Interviewer: The target is a lipocalin-like domain-containing protein from Flavobacteriaceae.

Target sequence: MKKKLILVLFIVFACKNEIPEKNLTFLNGYWEIDQVVFADGSSKQYGVNTSVDFIKIENKKGFRKKAQPKLDGTFTASNDTDIIEITDNNGQFLVNFTNNSNSGIVNQRTEVLVTLTENEYTVRNLDGITYYYKRFEPINIQK

Starting minibinder: EEVLMAIYDDEKKGYTIFIEKSEDYLRIILLKNGKIIFKRKFAPDDPEAKEALREFAEEYDVDLEDLLEVYDKLQ

In silico complex, binder last:
Amino acid sequence: MKKKLILVLFIVFACKNEIPEKNLTFLNGYWEIDQVVFADGSSKQYGVNTSVDFIKIENKKGFRKKAQPKLDGTFTASNDTDIIEITDNNGQFLVNFTNNSNSGIVNQRTEVLVTLTENEYTVRNLDGITYYYKRFEPINIQK
Amino acid sequence: EEVLMAIYDDEKKGYTIFIEKSEDYLRIILLKNGKIIFKRKFAPDDPEAKEALREFAEEYDVDLEDLLEVYDKLQ
């Protein structure tokens, strides 16, 4: 009986910290890493990045492409792609990545979506590392 | 494994186009609704790639100028 009571309390608290599902569209577009906080509390701050993430999500499914922007508006990138599926686990969104490398190795990882606004998002992985992302404006030099 | 890439993404049109180019191939990928609906490889300077873009634009209701913009960036 007490274990079931504890479970119910936990679910109630999770609902109060929920990101609205409609806001998942804010993930779309370009992002750059701003800060990483490691499990031991140490951190690394990023100023000028050579790499960005492009995310496109619809109906909780999509992809992420990591790329290095160039001044002419093109990118250099790996020819692989992270496949994204977002699942709801007890009132929290989990961002699940699958990447099939050219060597045939399937890499899967999961990050908990902690915050999400139009200009910032934060995820935490299973090792307790927290990644802070900020919106990146893509390079669009006309002509 | 490293490629040169150009991206077209306009949320109002509802599709995303990647073109990836290496020494070995040019690859065109169209996504709608978070799904790949078209993916094809060509030789890197294949003259038939551009004609295939015209057929693709018509078949999948994609603006040809968007496809050509991405394609031309990698030429």

Designer: All structures and outcomes here are computed, not measured, and real binding may differ.

Interviewer: Binder Val3, in the first strand, makes a backbone hydrogen bond with target Ala77 and rests against target Asn79. Would ordering Val3→Ala give me a better binder?

Designer: No, a much worse one is predicted, with no reliable bound pose. Alanine can make the same backbone bond, but probably lacks valine's packing and preference for strands.

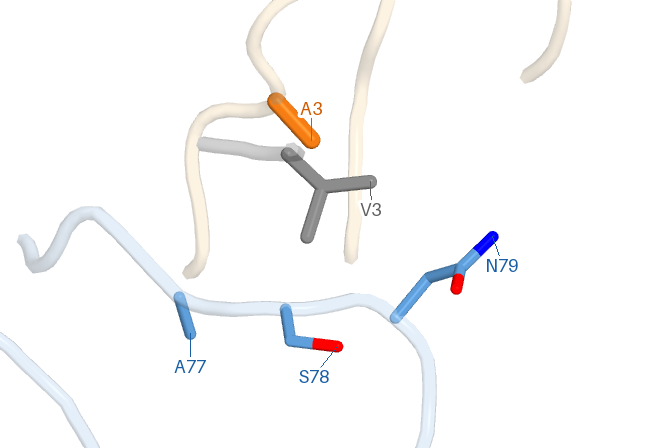
Val3→Ala overlaid on the parent's pose near target Ala77, Ser78 and Asn79, with the old side chain gray, the new orange and target residues blue. These views use one predicted model apiece and draw its polar contacts as dashes; the text follows the consensus of the predictions, so the two can differ.

Interviewer: Binder Asp9 contacts target Phe54 and forms a salt bridge with target Lys56; binder Glu20 bridges to target Lys65. Should Asp9→Glu with Glu20→Asp go into affinity maturation?

Designer: No, they seem to undermine predicted binding badly, leaving the placement uncertain. Both charges survive, so side-chain length may matter at either site.

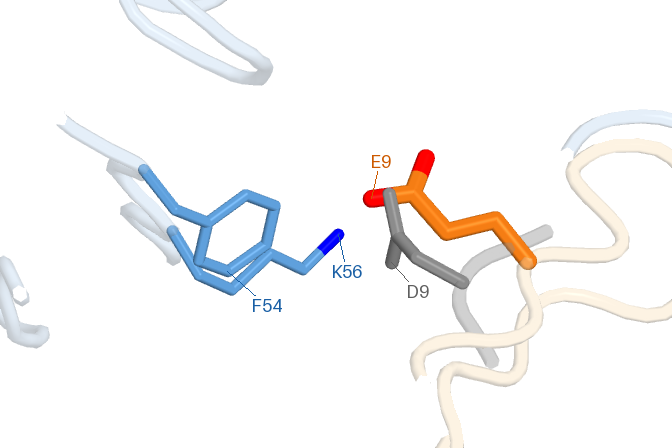
Asp9→Glu beside target Phe54 and Lys56.

Interviewer: Binder Leu31, in the third strand, lies against target Phe63, while binder loop residue Asp63 has no lasting contact. Does the Leu31→Phe, Asp63→Pro variant bind more tightly than the parent sequence?

Designer: Yes, more tightly in the prediction, so both are kept. Phe31 covers target Gly62 and Phe63, and binder Lys73 gains contacts with target Asp72 and Thr74. The ring may fill the surface better, or proline may stiffen its loop without touching the target.

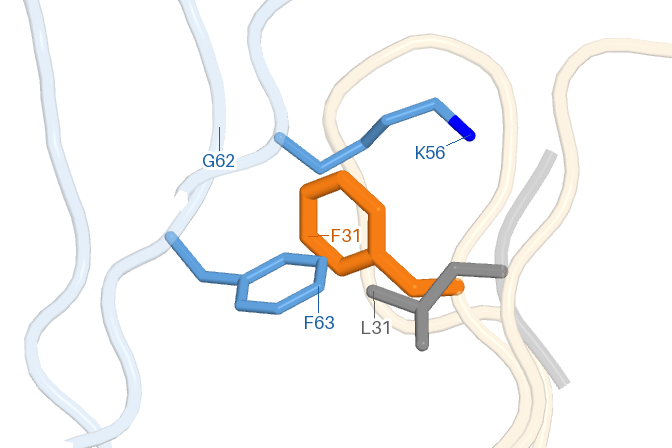
Leu31→Phe beside target Lys56, Gly62 and Phe63.

Interviewer: Neither Ile29 nor Lys35, both in binder strands, steadily touches the target. Is Ile29→Met with Lys35→Glu a gain-of-binding variant?

Designer: Yes, a gain is predicted, and both join the parent sequence. Glu35 forms a salt bridge with target Lys61, and binder Glu2 meets target Thr76. Reversing the charge near a lysine plausibly helps, though Met29, still without contact, could contribute indirectly.

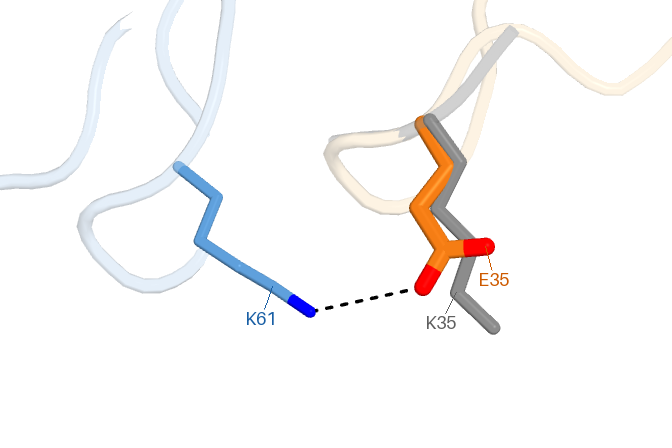
Lys35→Glu beside target Lys61.

Interviewer: Binder Met5 nestles against target Lys65, Phe75 and Ala77, bonding to Phe75's backbone. Binder Leu74, in the second helix, grazes target Thr74. Would Met5→Phe with Leu74→Phe be a better order?

Designer: No, it is predicted to be far worse, with no convincing complex. A rigid ring may not fit where flexible methionine does, but either mutation could be responsible.

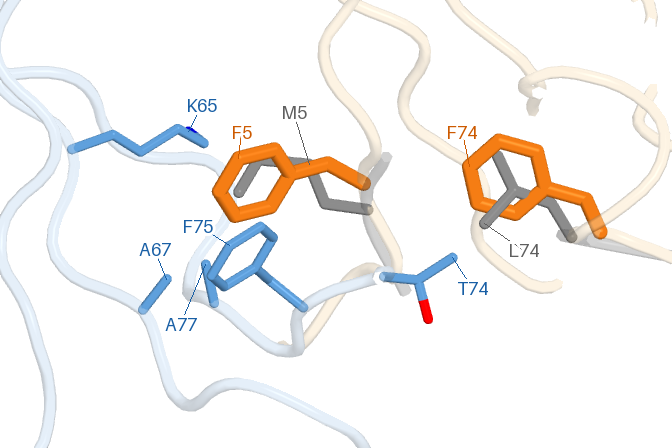
Met5→Phe and Leu74→Phe near target Lys65, Ala67, Thr74, Phe75 and Ala77.

Interviewer: In the binder's loops, Glu11 brushes target Lys56, and Gly34 skims target Glu58, Lys61 and Gly62. Do Glu11→Ala and Gly34→Asp belong in affinity maturation?

Designer: No, predicted binding suffers greatly, and the pose becomes unreliable. The turn may need glycine's flexibility, or losing an acid near target Lys56 may hurt.

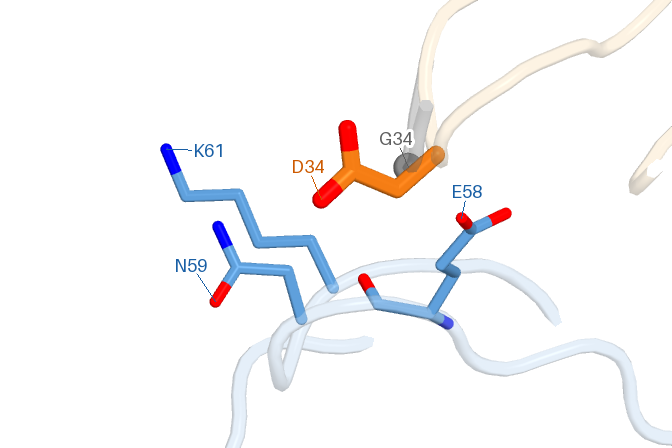
Gly34→Asp beside target Glu58, Asn59 and Lys61.

Interviewer: Binder Ile7, in the first strand, sits against target Phe54 and Phe75. Does Ile7→Ala, combined with Gly34→Ala in that same loop, tighten binding?

Designer: No, the model expects much looser binding and cannot place the binder confidently. Alanine probably leaves the aromatic patch uncovered, although replacing Gly34 may also cost something.

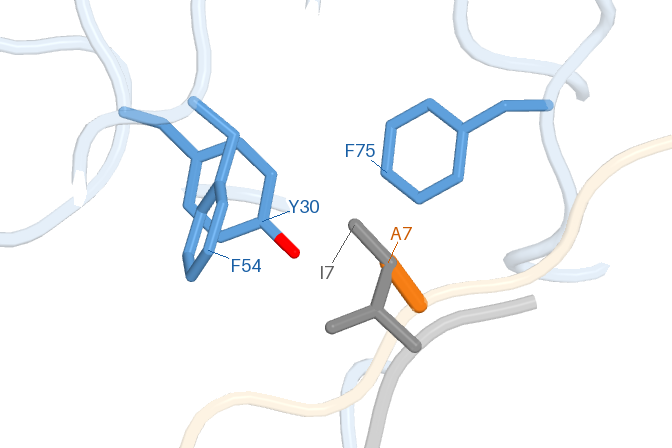
Ile7→Ala overlaid on the parent's pose near target Tyr30, Phe54 and Phe75.

Interviewer: Binder Asp66, in the second helix, makes no persistent target contact. Should Asp66→Val count as a gain of binding?

Designer: No, it loses predicted binding. Val66 makes no steady contact either. Binder Lys73 picks up target Ile141, but binder Glu35 loses its salt bridge. Valine's poor fit in helices might shift things; the contacts give no direct explanation.

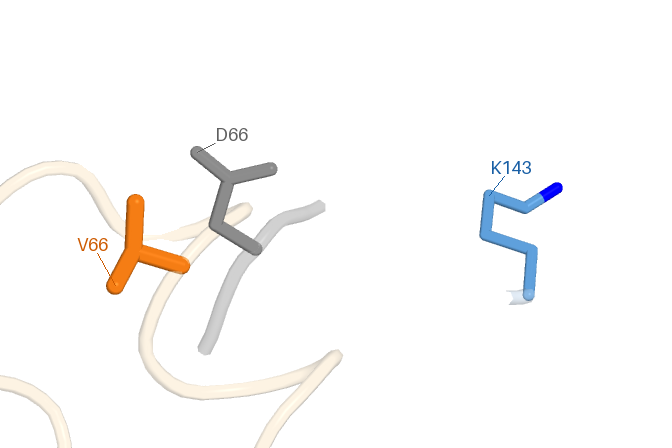
Asp66→Val with target Lys143.

Interviewer: Binder Glu1 shares a backbone hydrogen bond with target Asn79. Would I get a better binder by ordering Glu1→Arg?

Designer: No, a worse one is expected. Arg1 only brushes target Ala77, Ser78 and Asn79. Binder Phe31 and Ile36 gain packing, but the Glu35 bridge and Lys73's contact with target Thr74 disappear. Positive charge may suit this lysine-rich face poorly.

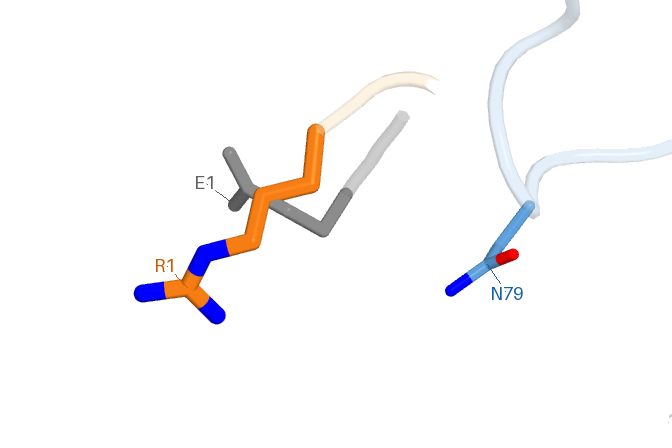
Glu1→Arg beside target Asn79.

Interviewer: Binder Phe31 now touches target Lys56, Gly62 and Phe63, and binder Lys73 leans on target Thr74. Should Phe31→Gln with Lys73→Arg enter affinity maturation?

Designer: No, they appear to weaken modelled binding severely. Gln31 retains only target Phe63, while Arg73 grazes target Gly73, Thr74 and Asn140. Losing the broad nonpolar ring is a likely cause, though arginine may share the blame.

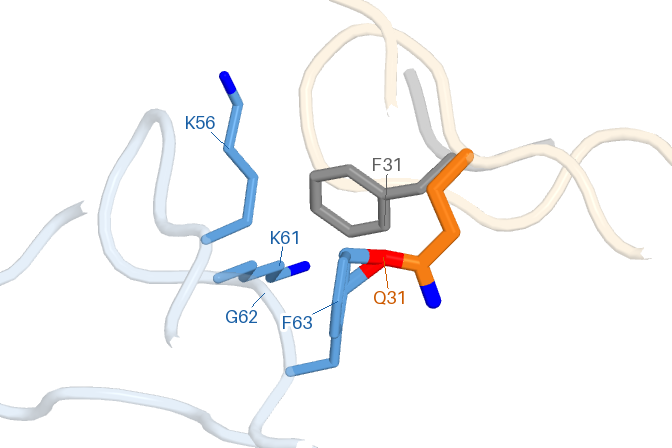
Phe31→Gln beside target Lys56, Lys61, Gly62 and Phe63.

Interviewer: Returning to binder Ile7, against target Phe54 and Phe75, does Ile7→Pro bind more tightly than the parent sequence?

Designer: No, far less tightly by prediction, with no dependable pose. Proline lacks a backbone amide hydrogen and probably distorts the strand; like alanine, it also offers less nonpolar bulk.

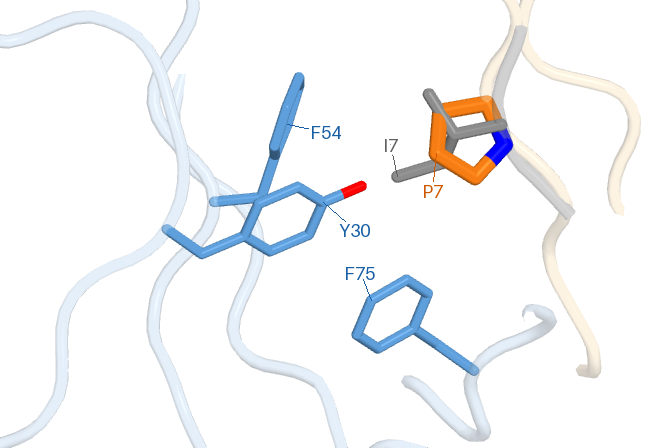
Ile7→Pro near target Tyr30, Phe54 and Phe75.

Interviewer: Phe31→Tyr adds a hydroxyl to the binder ring touching target Lys56, Gly62 and Phe63. Is that a gain-of-binding variant?

Designer: No, a large loss is predicted. Tyr31 keeps those contacts and hydrogen-bonds to the backbone of target Glu58 and Lys61. However, binder Asn33 loses its bond to Glu58, and binder Glu35 its bridge to Lys61. The hydroxyl seems to displace more useful interactions.

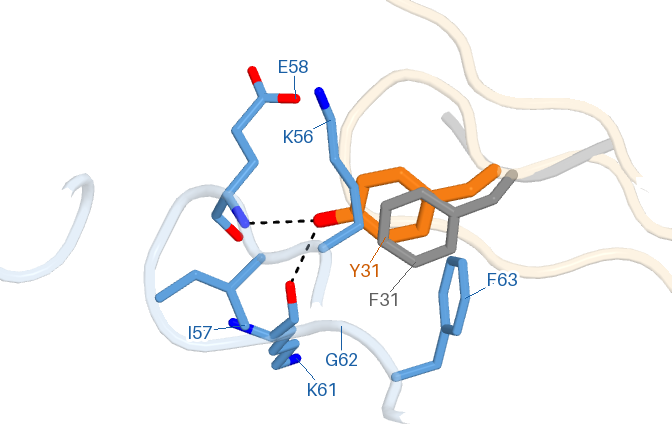
Phe31→Tyr beside target Lys56, Ile57, Glu58, Lys61, Gly62 and Phe63.

Interviewer: Binder Glu20, in the second strand, pairs with target Lys65. Is Glu20→Gln worth ordering?

Designer: No, it is modelled as a much worse binder. Gln20 only grazes target Lys65, Ser78 and Asn79, and binder Glu1 and Arg27 lose their hydrogen bonds to Asn79. The shape is similar, so the charge probably anchors this region.

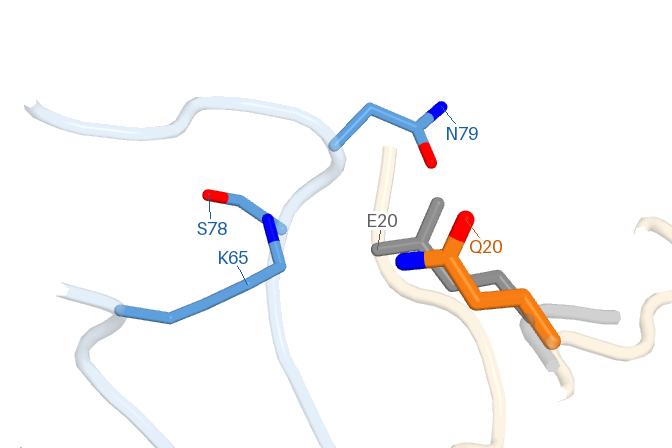
Glu20→Gln beside target Lys65, Ser78 and Asn79.

Interviewer: Binder Glu35 bridges to target Lys61, and binder Lys73 contacts target Thr74. Should Glu35→Asp with Lys73→Trp go into affinity maturation?

Designer: No, predicted binding drops steeply, and no trustworthy pose emerges. Aspartate may fall short of the lysine, or tryptophan may be too bulky.

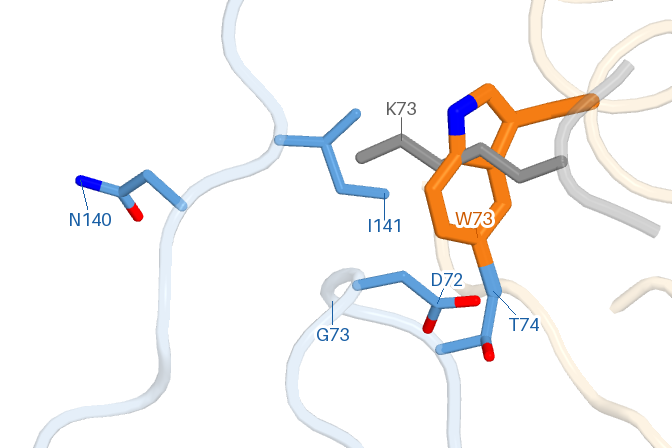
Lys73→Trp near target Asp72, Gly73, Thr74, Asn140 and Ile141.

Interviewer: Binder Glu11 lightly touches target Lys56, and binder Thr16, in the second strand, rests on target Phe54. Does Glu11→Tyr with Thr16→Glu bind more tightly?

Designer: No, much less tightly in the model, and the docking is uncertain. A charge beside the aromatic ring could be costly, as could removing Glu11's acid.

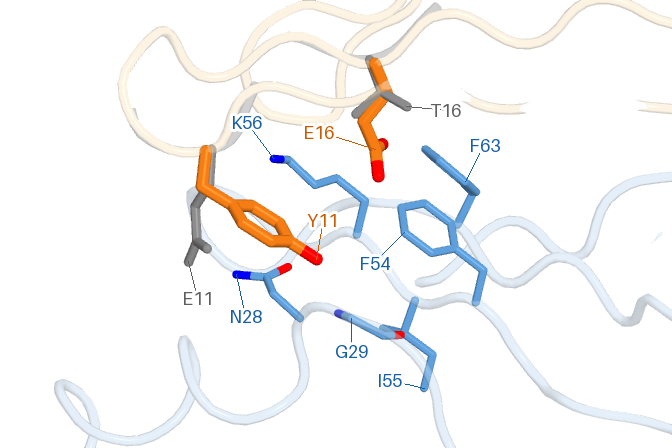
Thr16→Glu and Glu11→Tyr overlaid on the parent's pose near target Asn28, Gly29, Phe54, Ile55, Lys56 and Phe63.

Interviewer: Binder Ile17, also in the second strand, has no stable target contact. Should Ile17→Gly be considered a gain of binding?

Designer: Yes, it gains predicted binding and enters the parent sequence. Gly17 just brushes target Phe63. Binder Thr16 now meets target Lys56, and binder Phe18 trades target Phe54 for Thr81. The strand may settle differently, but these contacts don't clearly explain the gain.

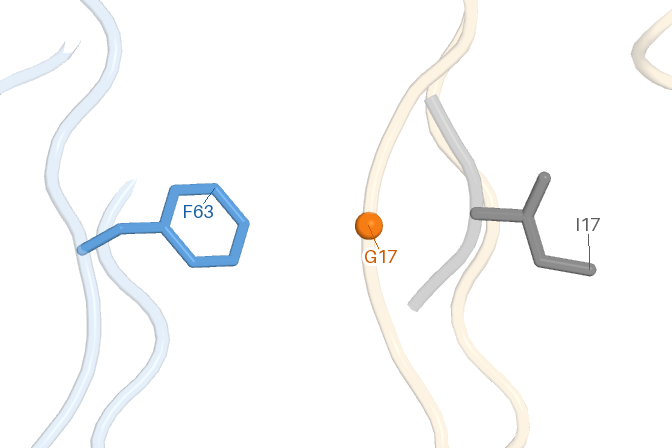
Ile17→Gly beside target Phe63.

Interviewer: Binder Val3 bonds to target Ala77's backbone and touches target Ala77 and Asn79; binder Lys73 touches target Thr74. Would ordering Val3→Glu with Lys73→Leu improve my binder?

Designer: No, a far worse binder is predicted. Glu3 keeps the backbone bond and Asn79 contact but stops packing against Ala77, and binder Glu1 loses its bond to Asn79. Leu73 skims target Asp72 and Thr74. Valine probably supports this strand better, though the leucine may also hurt.

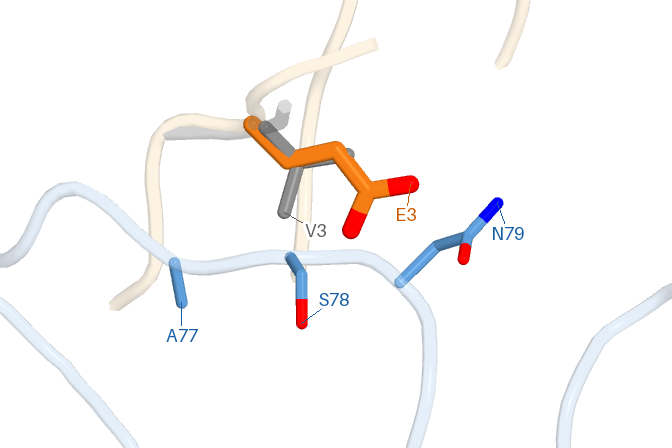
Val3→Glu beside target Ala77, Ser78 and Asn79.

Interviewer: Which design is best overall?

Designer: The one carrying Ile17→Gly, Ile29→Met, Leu31→Phe, Lys35→Glu and Asp63→Pro. Its modelled interface is confident, and it is predicted to bind far better than the start.

Final sequence: EEVLMAIYDDEKKGYTGFIEKSEDYLRIMLFKNGEIIFKRKFAPDDPEAKEALREFAEEYDVPLEDLLEVYDKLQ

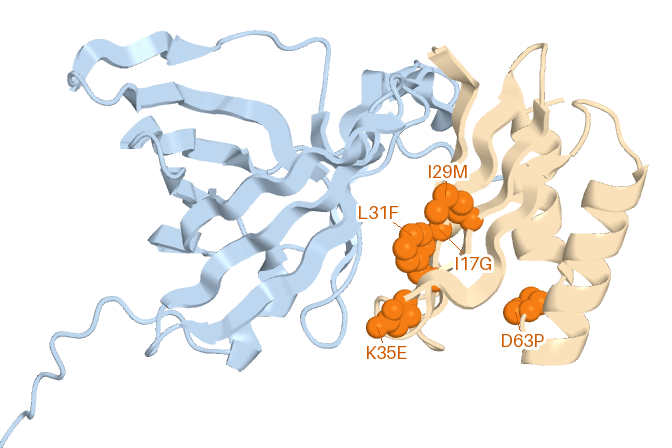
The final complex, with the target pale blue, the binder pale orange and side chains that differ from the start as orange spheres.

Interviewer: What does this target want from a binder?

Designer: The predictions favor a first strand whose residues 1, 3 and 5 bond to the backbone of target Asn79, Ala77 and Phe75. They favor nonpolar side chains there, binder Val3, Met5 and Ile7, with the isoleucine covering target Phe54 and Phe75. Binder Phe18 and Phe31 cover target Phe63.

Around that packing, binder acids Asp9, Glu20 and Glu35 meet target Lys56, Lys65 and Lys61. Binder Tyr25 and Arg27 hydrogen-bond to target Asn79, and binder Asn33 to target Glu58. Glycine is favored at binder position 17.

In the binder, the predictions argue against shrinking Val3, proline at 7, neutralizing Glu20, a hydroxyl on Phe31, arginine at 1 and valine at 66. Resizing the acids or replacing Glu11, Gly34 or Lys73 also looks risky, though that evidence comes only from paired mutations.